The target is an ATP-binding cassette domain-containing protein from uncultured Campylobacter sp., possibly just one domain of it.

Target sequence: MDYYKQIMEWAASVQRIYEFISRMDGESANLRACVKQSDENSARCEGLSVFTPAGEPLIEDLRFELAPAQFIMLRGKSGAGKSTALRYAAGLWRYGCGEISLPRTGVMFVPQKPYLAPLSLKELIAYPQPPRADDAEFLEILRSVGLEKFARMLNSRADYVKILSGGEAQRLSFARIHYHKPSFVFADEITSALDPGSARELLLGLRADLPRLGMLAIVHQNGLEDIFERTIEL

Starting minibinder sequence: SPEKEEERRAALRLLVEEFEEPAKEYEEFEGKKLDADEFANFIIRFMRRVFGVNMPEKLKKELREVTKEYMAEQ

Modelled complex:
């Protein structure tokens, strides 16, 4: 969760150092701004390009605007480029350029395979924060995403990589969204291990619980298109 | 001036330090270690691609020298 701050602070430090060097030579530095925080209620991207660390282009000139309550599907042939673009938009990838305006709080990236440190389910849902809600709230969240069979393990630390199926791990990602209540989610194929009916129920459940939630999601499954207001093709 | 030259080199050293972590990420991605010339070239390419900056040739030369010195101390 601190990667966003670390990347932003790093970029700002590089910018300050290079501006200092340029001023010593009597020149102005024209470094591109990468990410801006704003008071706006939308997430905007104006011509995003992302690269591998080696500098090879993965996506060029991606544009989107994600408003509150809006679900947008991201599709196309770019392979890893779509996932990397979402990470850049969420402030988790440093190898990109283009202006991104993000709200000051409430942006969450959700990967296809969640990180399952050997913690309790309660701790995994609340990560990176300490769990602050009553057990009853966590149990209701588990029930709401179809994980009620794990209710007895709420406080048990275990190797959930070995215990949860792929679909159950993805349901846990939905539990995290319900708990953290973000304004915007950038989601990377978070229903790929679920049957279409289950995926639909989970996505509609998010809309019901979080009516102002905006989501930009990579979805390759068919049959979910009507849940999304728009599709961006790459 | 000698004082201005020292300040520029100190600032370039700070720039190299800021790129240690990105360089480690690159090394992991490529499966190889960077030597000093490769590290400096990585910084130059990164500044161009990410920040849109084409460093003047004189500054690139100084950066290569500073990077080599930095790595020799590590």
């Amino acid at each position: 969760m601190d990667y966003y701050k670390q990347i932003m602070e790093w970029a700002a430090s590089v910018q300050r150092i290079y501006e200092f060097i340029s001023r010593m030579d009597g020149e102005s530095a024209n470094l591109r701004a990468c990410v801006k925080q704003s008071d706006e209620n939308s997430a905007r991207c104006e011509g995003l390009s992302v690269f591998t660390p080696a500098g090879e282009p993965l996506i060029e000139d991606l544009r989107f605007e994600l408003a509150p309550a809006q679900f947008i599907m991201l599709r196309g042939k770019s392979g890893a480029g779509k996932s990397t673009a979402l990470r850049y938009a969420a402030g988790l990838w440093r190898y990109g350029c283009g202006e991104i305006s993000l709200p000051r709080t409430g942006v969450m990236f959700v990967p296809q395979k969640p990180y399952l440190a050997p913690l309790s389910l309660k701790e995994l849902i609340a990560y990176p924060q300490p769990p602050r809600a009553d057990d009853a709230e966590f149990l209701e969240i588990l029930r709401s995403v179809g994980l009620e069979k794990f209710a007895r393990m709420l406080n048990s630390r275990a190797d959930y990589v070995k215990i949860l199926s792929g679909g159950e791990a993805q349901r846990l990602s939905f539990a995290r969204i319900h708990y953290h209540k973000p304004s915007f989610v950038f989601a990377d194929e978070i229903t790929s291990a679920l049957d279409p009916g289950s995926a639909r129920e989970l996505l509609l459940g998010l809309r019901a619980d979080l009516p102002r939630l905006g989501m930009l999601a990579i979805v390759h499954q068919n049959g979910l298109e009507d849940i999304f207001e728009r599709t961006i093709e790459l | 001036s000698p004082e201005k030259e020292e300040e520029r080199r100190a600032a370039l050293r700070l720039l190299v330090e800021e790129f240690e972590e990105p360089a480690k990420e690159y090394e992991e991605f490529e499966g190889k270690k960077l030597d000093a010339d490769e590290f400096a070239n990585f910084i130059i390419r990164f500044m161009r691609r990410v920040f849109g900056v084409n460093m003047p040739e004189k500054l690139k030369k100084e950066l290569r020298e500073v990077t080599k010195e930095y790595m020799a101390e590590q």

Every statement about binding here is inferred from predicted structures, and neither the structures nor the outcomes have been measured.

The first step is R8N, in the binder's first helix. Arg8 lies against the target's Met24 and forms a salt bridge with its Asp25. The replacement is predicted to be very harmful, and the starting design remains the parent sequence. The variant cannot be placed on the target with confidence, so there are no new contacts to describe. Asparagine is short and neutral, and probably supplies neither the charge that pairs with Asp25 nor the long stem that covers Met24.

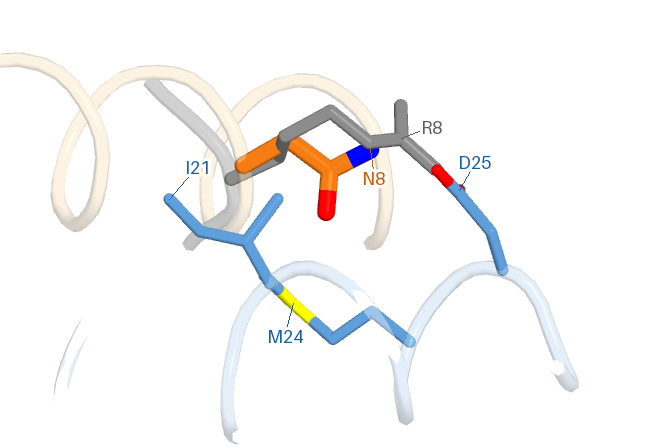
R8N laid onto the parent's pose near target Ile21, Met24 and Asp25, with the old side chain in gray, the new one in orange and target residues in blue. Throughout, dashed lines are the polar contacts of just the one model drawn; the discussion ignores those that don't recur across predictions.

Step 2 makes the replacement F19V, further along the same helix, where Phe19 rests on the target's Trp10 and Val14. It is predicted to be harmless, with no real gain, and the parent sequence is kept. Val19 has no consistent contact with the target. Elsewhere, the binder's Val50 trades target Tyr95 for target Phe51, while its Leu15 loses target Ile17 and its Phe46 loses target Arg94. The ring at position 19 seems dispensable, perhaps because other binder residues also cover Trp10 and Val14.

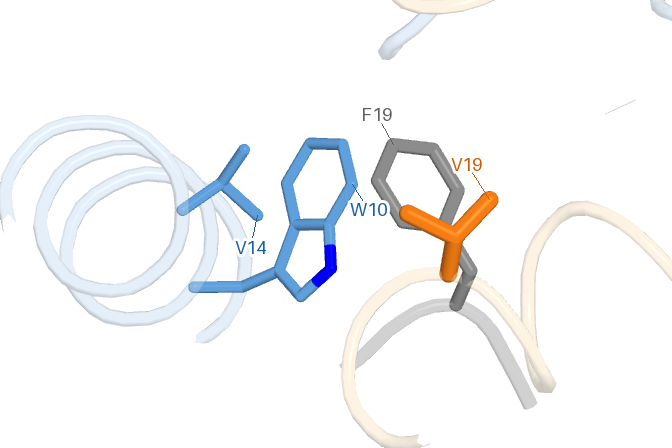
F19V shown with the target's Trp10 and Val14.

In step 3 the replacement is P22M. The binder's Pro22, also in the first helix, nestles against target Trp10 and Arg94, and its backbone hydrogen-bonds to target Tyr95. The predicted effect is strongly negative, so the parent sequence stands. No reliable binding arrangement emerges for the variant. Proline is compact and tends to bend a helix, and a long, flexible methionine may both crowd this spot and change the local backbone shape.

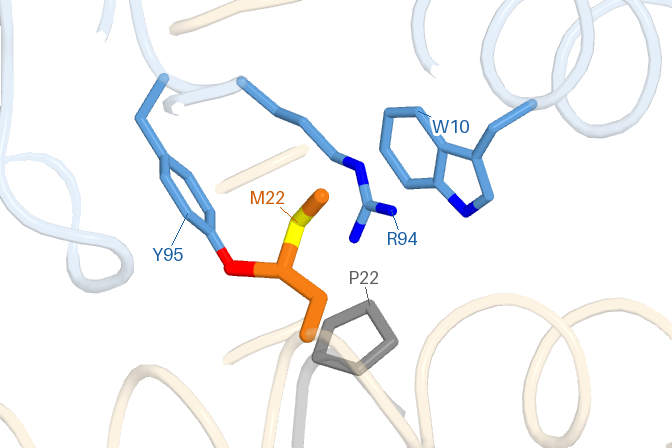
P22M among target Trp10, Arg94 and Tyr95.

Step 4 tests E25W, about one helical turn away. The binder's Glu25 makes a salt bridge with target Arg94 and a hydrogen bond to target Tyr95. This replacement is predicted to be severely harmful and is dropped. The model leaves the variant's position on the target uncertain. Tryptophan cannot offer arginine a negative charge or accept hydrogen bonds as a carboxylate does, and its bulk may be an added problem.

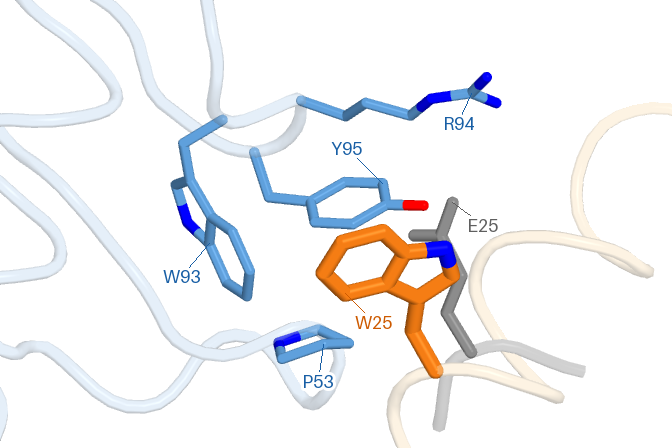
E25W beside target Pro53, Trp93, Arg94 and Tyr95.

Step 5 moves to the binder's second helix with V50I. In the parent sequence, Val50 touches the target's Tyr95. The replacement is predicted to be helpful, and the variant becomes the parent sequence. Ile50 keeps Tyr95 and also reaches the target's Phe51 and Gly96. Isoleucine is branched like valine but one carbon larger, so it probably fills this largely nonpolar space more completely. The gain comes even though the binder's distant Lys4 loses both its packing with target Met24 and its hydrogen bond to that residue's backbone.

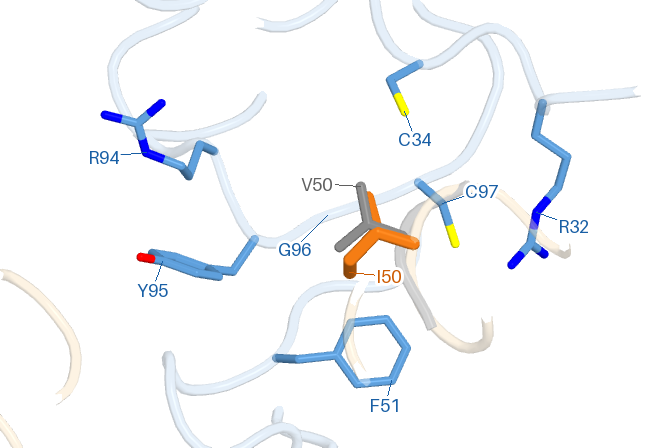
V50I with target Arg32, Cys34, Phe51, Arg94, Tyr95, Gly96 and Cys97 around it.

Step 6 is F29L, toward the end of the first helix, where the binder's Phe29 lies over Thr52 and Pro53 in a target loop. The predicted effect is negative, and the parent sequence stays as it is. Leu29 still meets Pro53 but no longer reaches Thr52. Flat aromatic rings stack well on proline, and leucine, though also hydrophobic, likely covers too little of this loop.

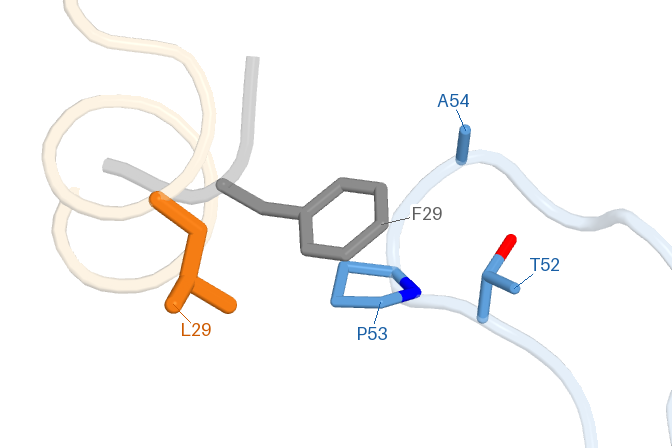
F29L next to target Thr52, Pro53 and Ala54.

For step 7 the replacement is F46Y, in the second helix. The binder's Phe46 is in contact with target Trp10, Arg94 and Tyr95. Adding the hydroxyl is predicted to be very harmful, and the change is not kept. Tyr46 retains only the contact with Tyr95. One plausible reading is that the longer, rigid side chain has no room for its polar tip, which pushes the ring away from Trp10 and Arg94.

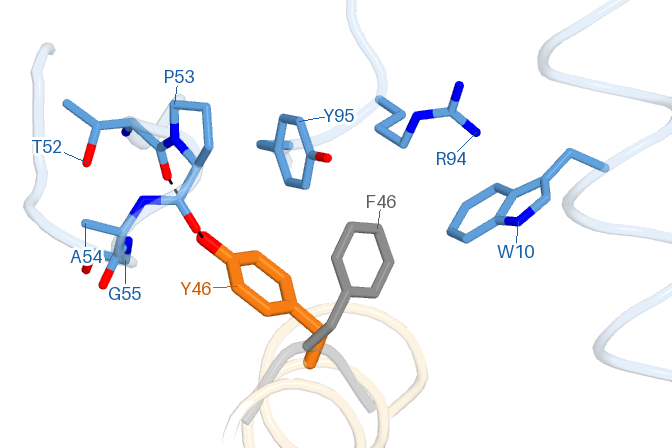
F46Y amid target Trp10, Thr52, Pro53, Ala54, Gly55, Arg94 and Tyr95.

Step 8 tries F46Q at the same position, again replacing the ring that meets target Trp10, Arg94 and Tyr95. Here the predicted effect is positive, and Gln46 joins Ile50 in the parent sequence. Glutamine stays against Tyr95 and forms a hydrogen bond to the backbone of target Pro53. Meanwhile the binder's Arg45 gives up its hydrogen bond to the backbone of target Ala54, and its Ile50 loses target Gly96. Since glutamine and tyrosine both forfeit Trp10 and Arg94, that loss alone cannot explain the previous result. The difference is probably that a slim, flexible side chain can bring its polar group to a backbone partner, where the stiff ring cannot.

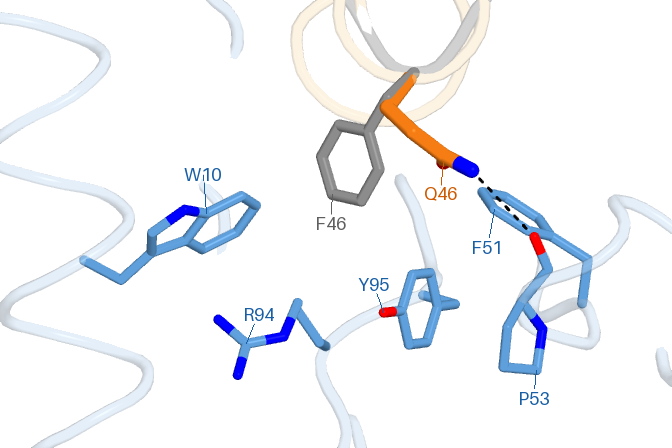
F46Q with the target's Trp10, Phe51, Pro53, Arg94 and Tyr95.

Step 9 makes the replacement R8A, at the binder arginine that covers target Met24 and pairs with target Asp25. It is predicted to be highly harmful, and Arg8 is retained. As with asparagine, the modelling finds no trustworthy complex. Alanine favors helices, so a weakened helix is an unlikely explanation for both results. What the two variants share is the loss of length and positive charge, though these steps do not show which matters more.

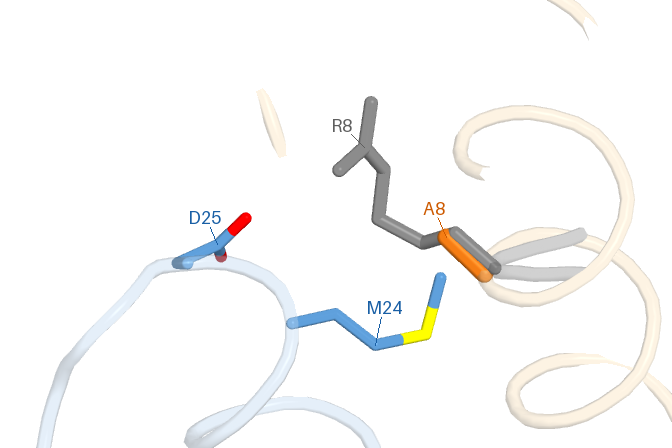
R8A laid onto the parent's pose, near target Met24 and Asp25.

Step 10 is F51K, at the end of the binder's second helix. The binder's Phe51 sits among target Trp10, Ala11, Val14, Gln15 and Leu31, and makes a main-chain hydrogen bond with the backbone of target Arg32. The predicted effect is strongly negative, leaving the parent sequence unchanged. Lys51 manages only a hydrogen bond to Gln15, with the packing and the backbone link both gone. A flexible, charged side chain is likely a poor substitute for a broad ring in so hydrophobic a pocket.

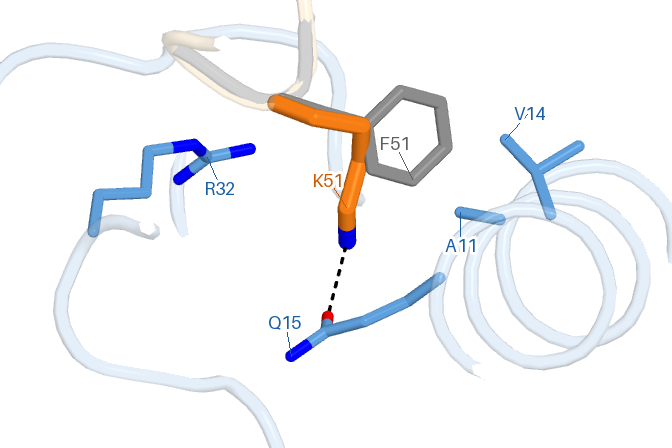
F51K, with the old binder laid onto the new pose, near target Ala11, Val14, Gln15 and Arg32.

In step 11, L15I alters a first-helix leucine that leans on the target's Ile17. The replacement is predicted to be harmless but brings no clear benefit, so Leu15 stays. Ile15 keeps Ile17 and adds target Val14. The two side chains are alike in size and hydrophobicity, and this spot seems to accept either shape. An additional contact does not necessarily improve the prediction.

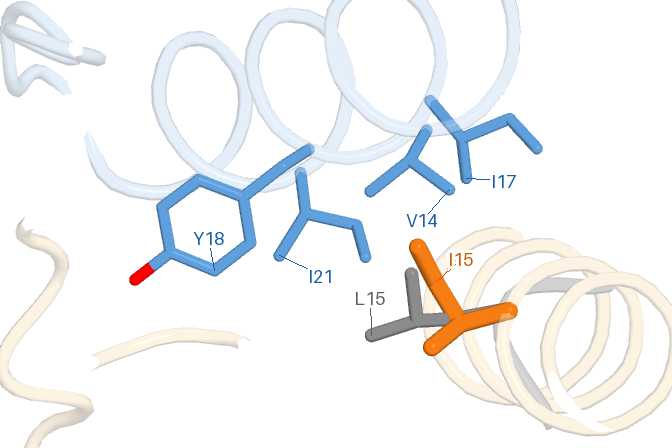
L15I alongside target Val14, Ile17, Tyr18 and Ile21.

Step 12 tests F51V, replacing the binder phenylalanine that is surrounded by target Trp10, Ala11, Val14, Gln15 and Leu31 and linked through its backbone to target Arg32. This is predicted to be very harmful, and the parent sequence is retained. The variant has no well-defined placement on the target. Valine is nonpolar, so hydrophobicity alone is evidently not enough. Taken with the lysine result, this suggests that the pocket needs the size and flat shape of the ring.

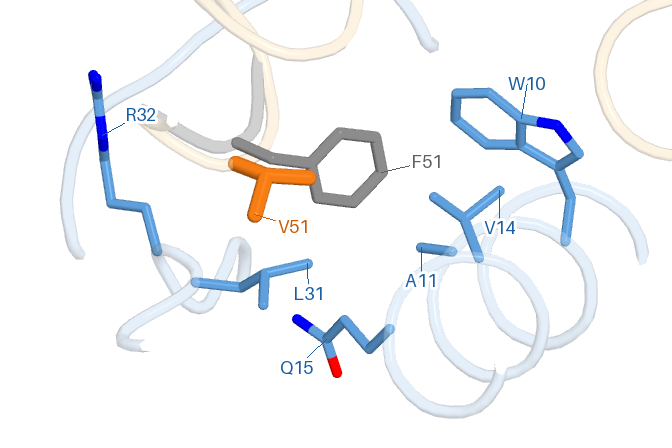
F51V laid onto the parent's pose, among target Trp10, Ala11, Val14, Gln15, Leu31 and Arg32.

Step 13 makes the replacement P22Q. The binder's Pro22 fits against target Trp10 and Arg94, with a hydrogen bond from its backbone to target Tyr95. The predicted effect is again heavily negative, and the proline is kept. Gln22 touches Trp10 and Tyr95 but lacks the Arg94 contact and the hydrogen bond, and the binder's Ile50 comes away from the target's Phe51. Polar glutamine and nonpolar methionine both do badly here, which points to proline's compactness or backbone geometry as the feature that counts.

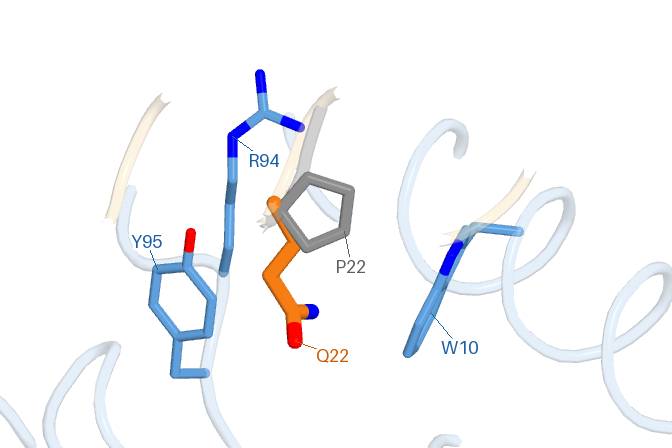
P22Q with target Trp10, Arg94 and Tyr95.

Step 14 is R48Y, in the second helix. In the parent sequence, the binder's Arg48 only grazes the target's Arg32. The replacement is predicted to be helpful and is carried into the parent sequence. The backbone of Tyr48 makes a hydrogen bond to Arg32, as that of Arg48 does in the starting design. The ring has no target contact of its own, so any contribution is likely indirect. It may steady this part of the helix, and removing a positive charge near Arg32 could also help.

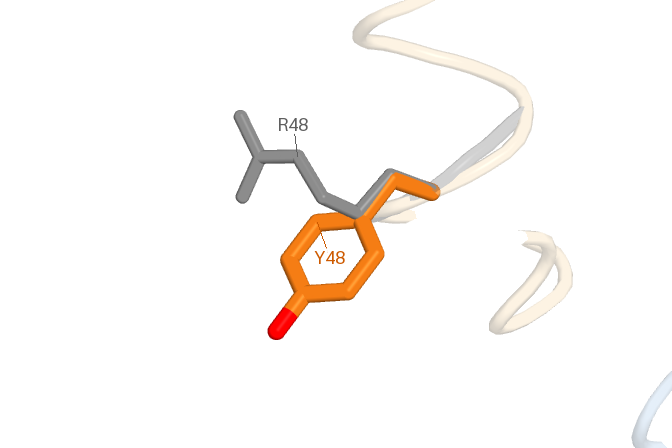
R48Y, with no target residue close enough to be drawn.

Step 15 tries Y48I, replacing the binder tyrosine whose backbone hydrogen-bonds to target Arg32. The predicted effect is negative, so Tyr48 remains. Ile48 makes only marginal contact with Arg32, and the hydrogen bond is lost. Isoleucine is also uncharged, so removing arginine's charge is unlikely to be the whole reason for tyrosine's advantage. The outcomes track the backbone hydrogen bond, but the contacts do not explain why tyrosine supports it better.

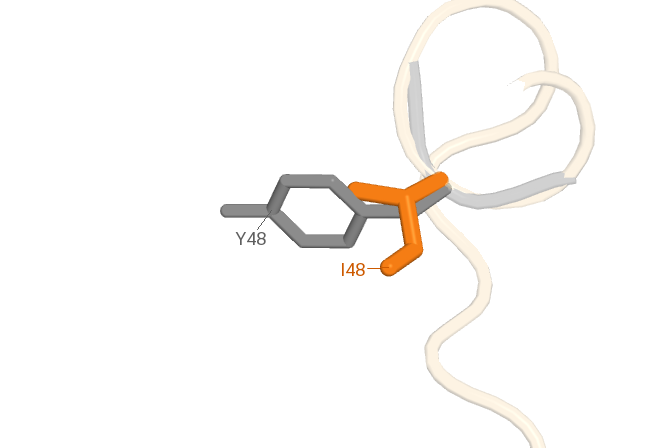
Y48I, with no target residue near enough to be shown.

The best design overall is the one from step 14, carrying F46Q, R48Y and V50I, all in the second helix. It is predicted to bind far better than the starting design, and its interface is modelled with confidence.

Final sequence: SPEKEEERRAALRLLVEEFEEPAKEYEEFEGKKLDADEFANFIIRQMYRIFGVNMPEKLKKELREVTKEYMAEQ

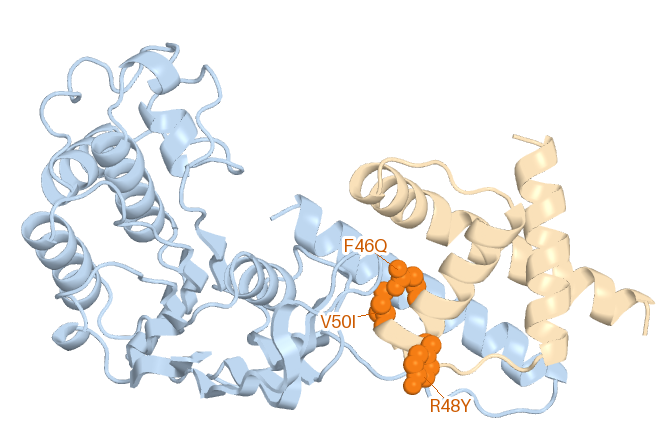
The whole final complex, with the target in pale blue, the binder in pale orange and the side chains that differ from the start as orange spheres.

Against this target, the predictions favor a binder that combines hydrophobic coverage with a few well-placed polar links. On the first helix, they favor a long, positive Arg8 for target Met24 and Asp25, a compact Pro22 against target Trp10, Arg94 and Tyr95, and an acidic Glu25 for Arg94 and Tyr95. An aromatic Phe29 suits the loop at target Thr52 and Pro53. Positions 15 and 19 are more forgiving, accepting isoleucine and valine respectively.

On the second helix, the predictions favor the large ring of the binder's Phe51 in the pocket formed by target Trp10, Ala11, Val14 and Leu31, with Ile50 filling the space by the target's Phe51 and Tyr95. They also favor a flexible, polar Gln46 that reaches the backbone of target Pro53, and Tyr48, whose backbone bonds to target Arg32. The changes they disfavor most are short neutral residues at binder position 8, long flexible ones at 22, tryptophan at 25, tyrosine at 46, and a small or charged residue at 51. Leucine at 29 and isoleucine at 48 carry smaller, though still clear, predicted costs.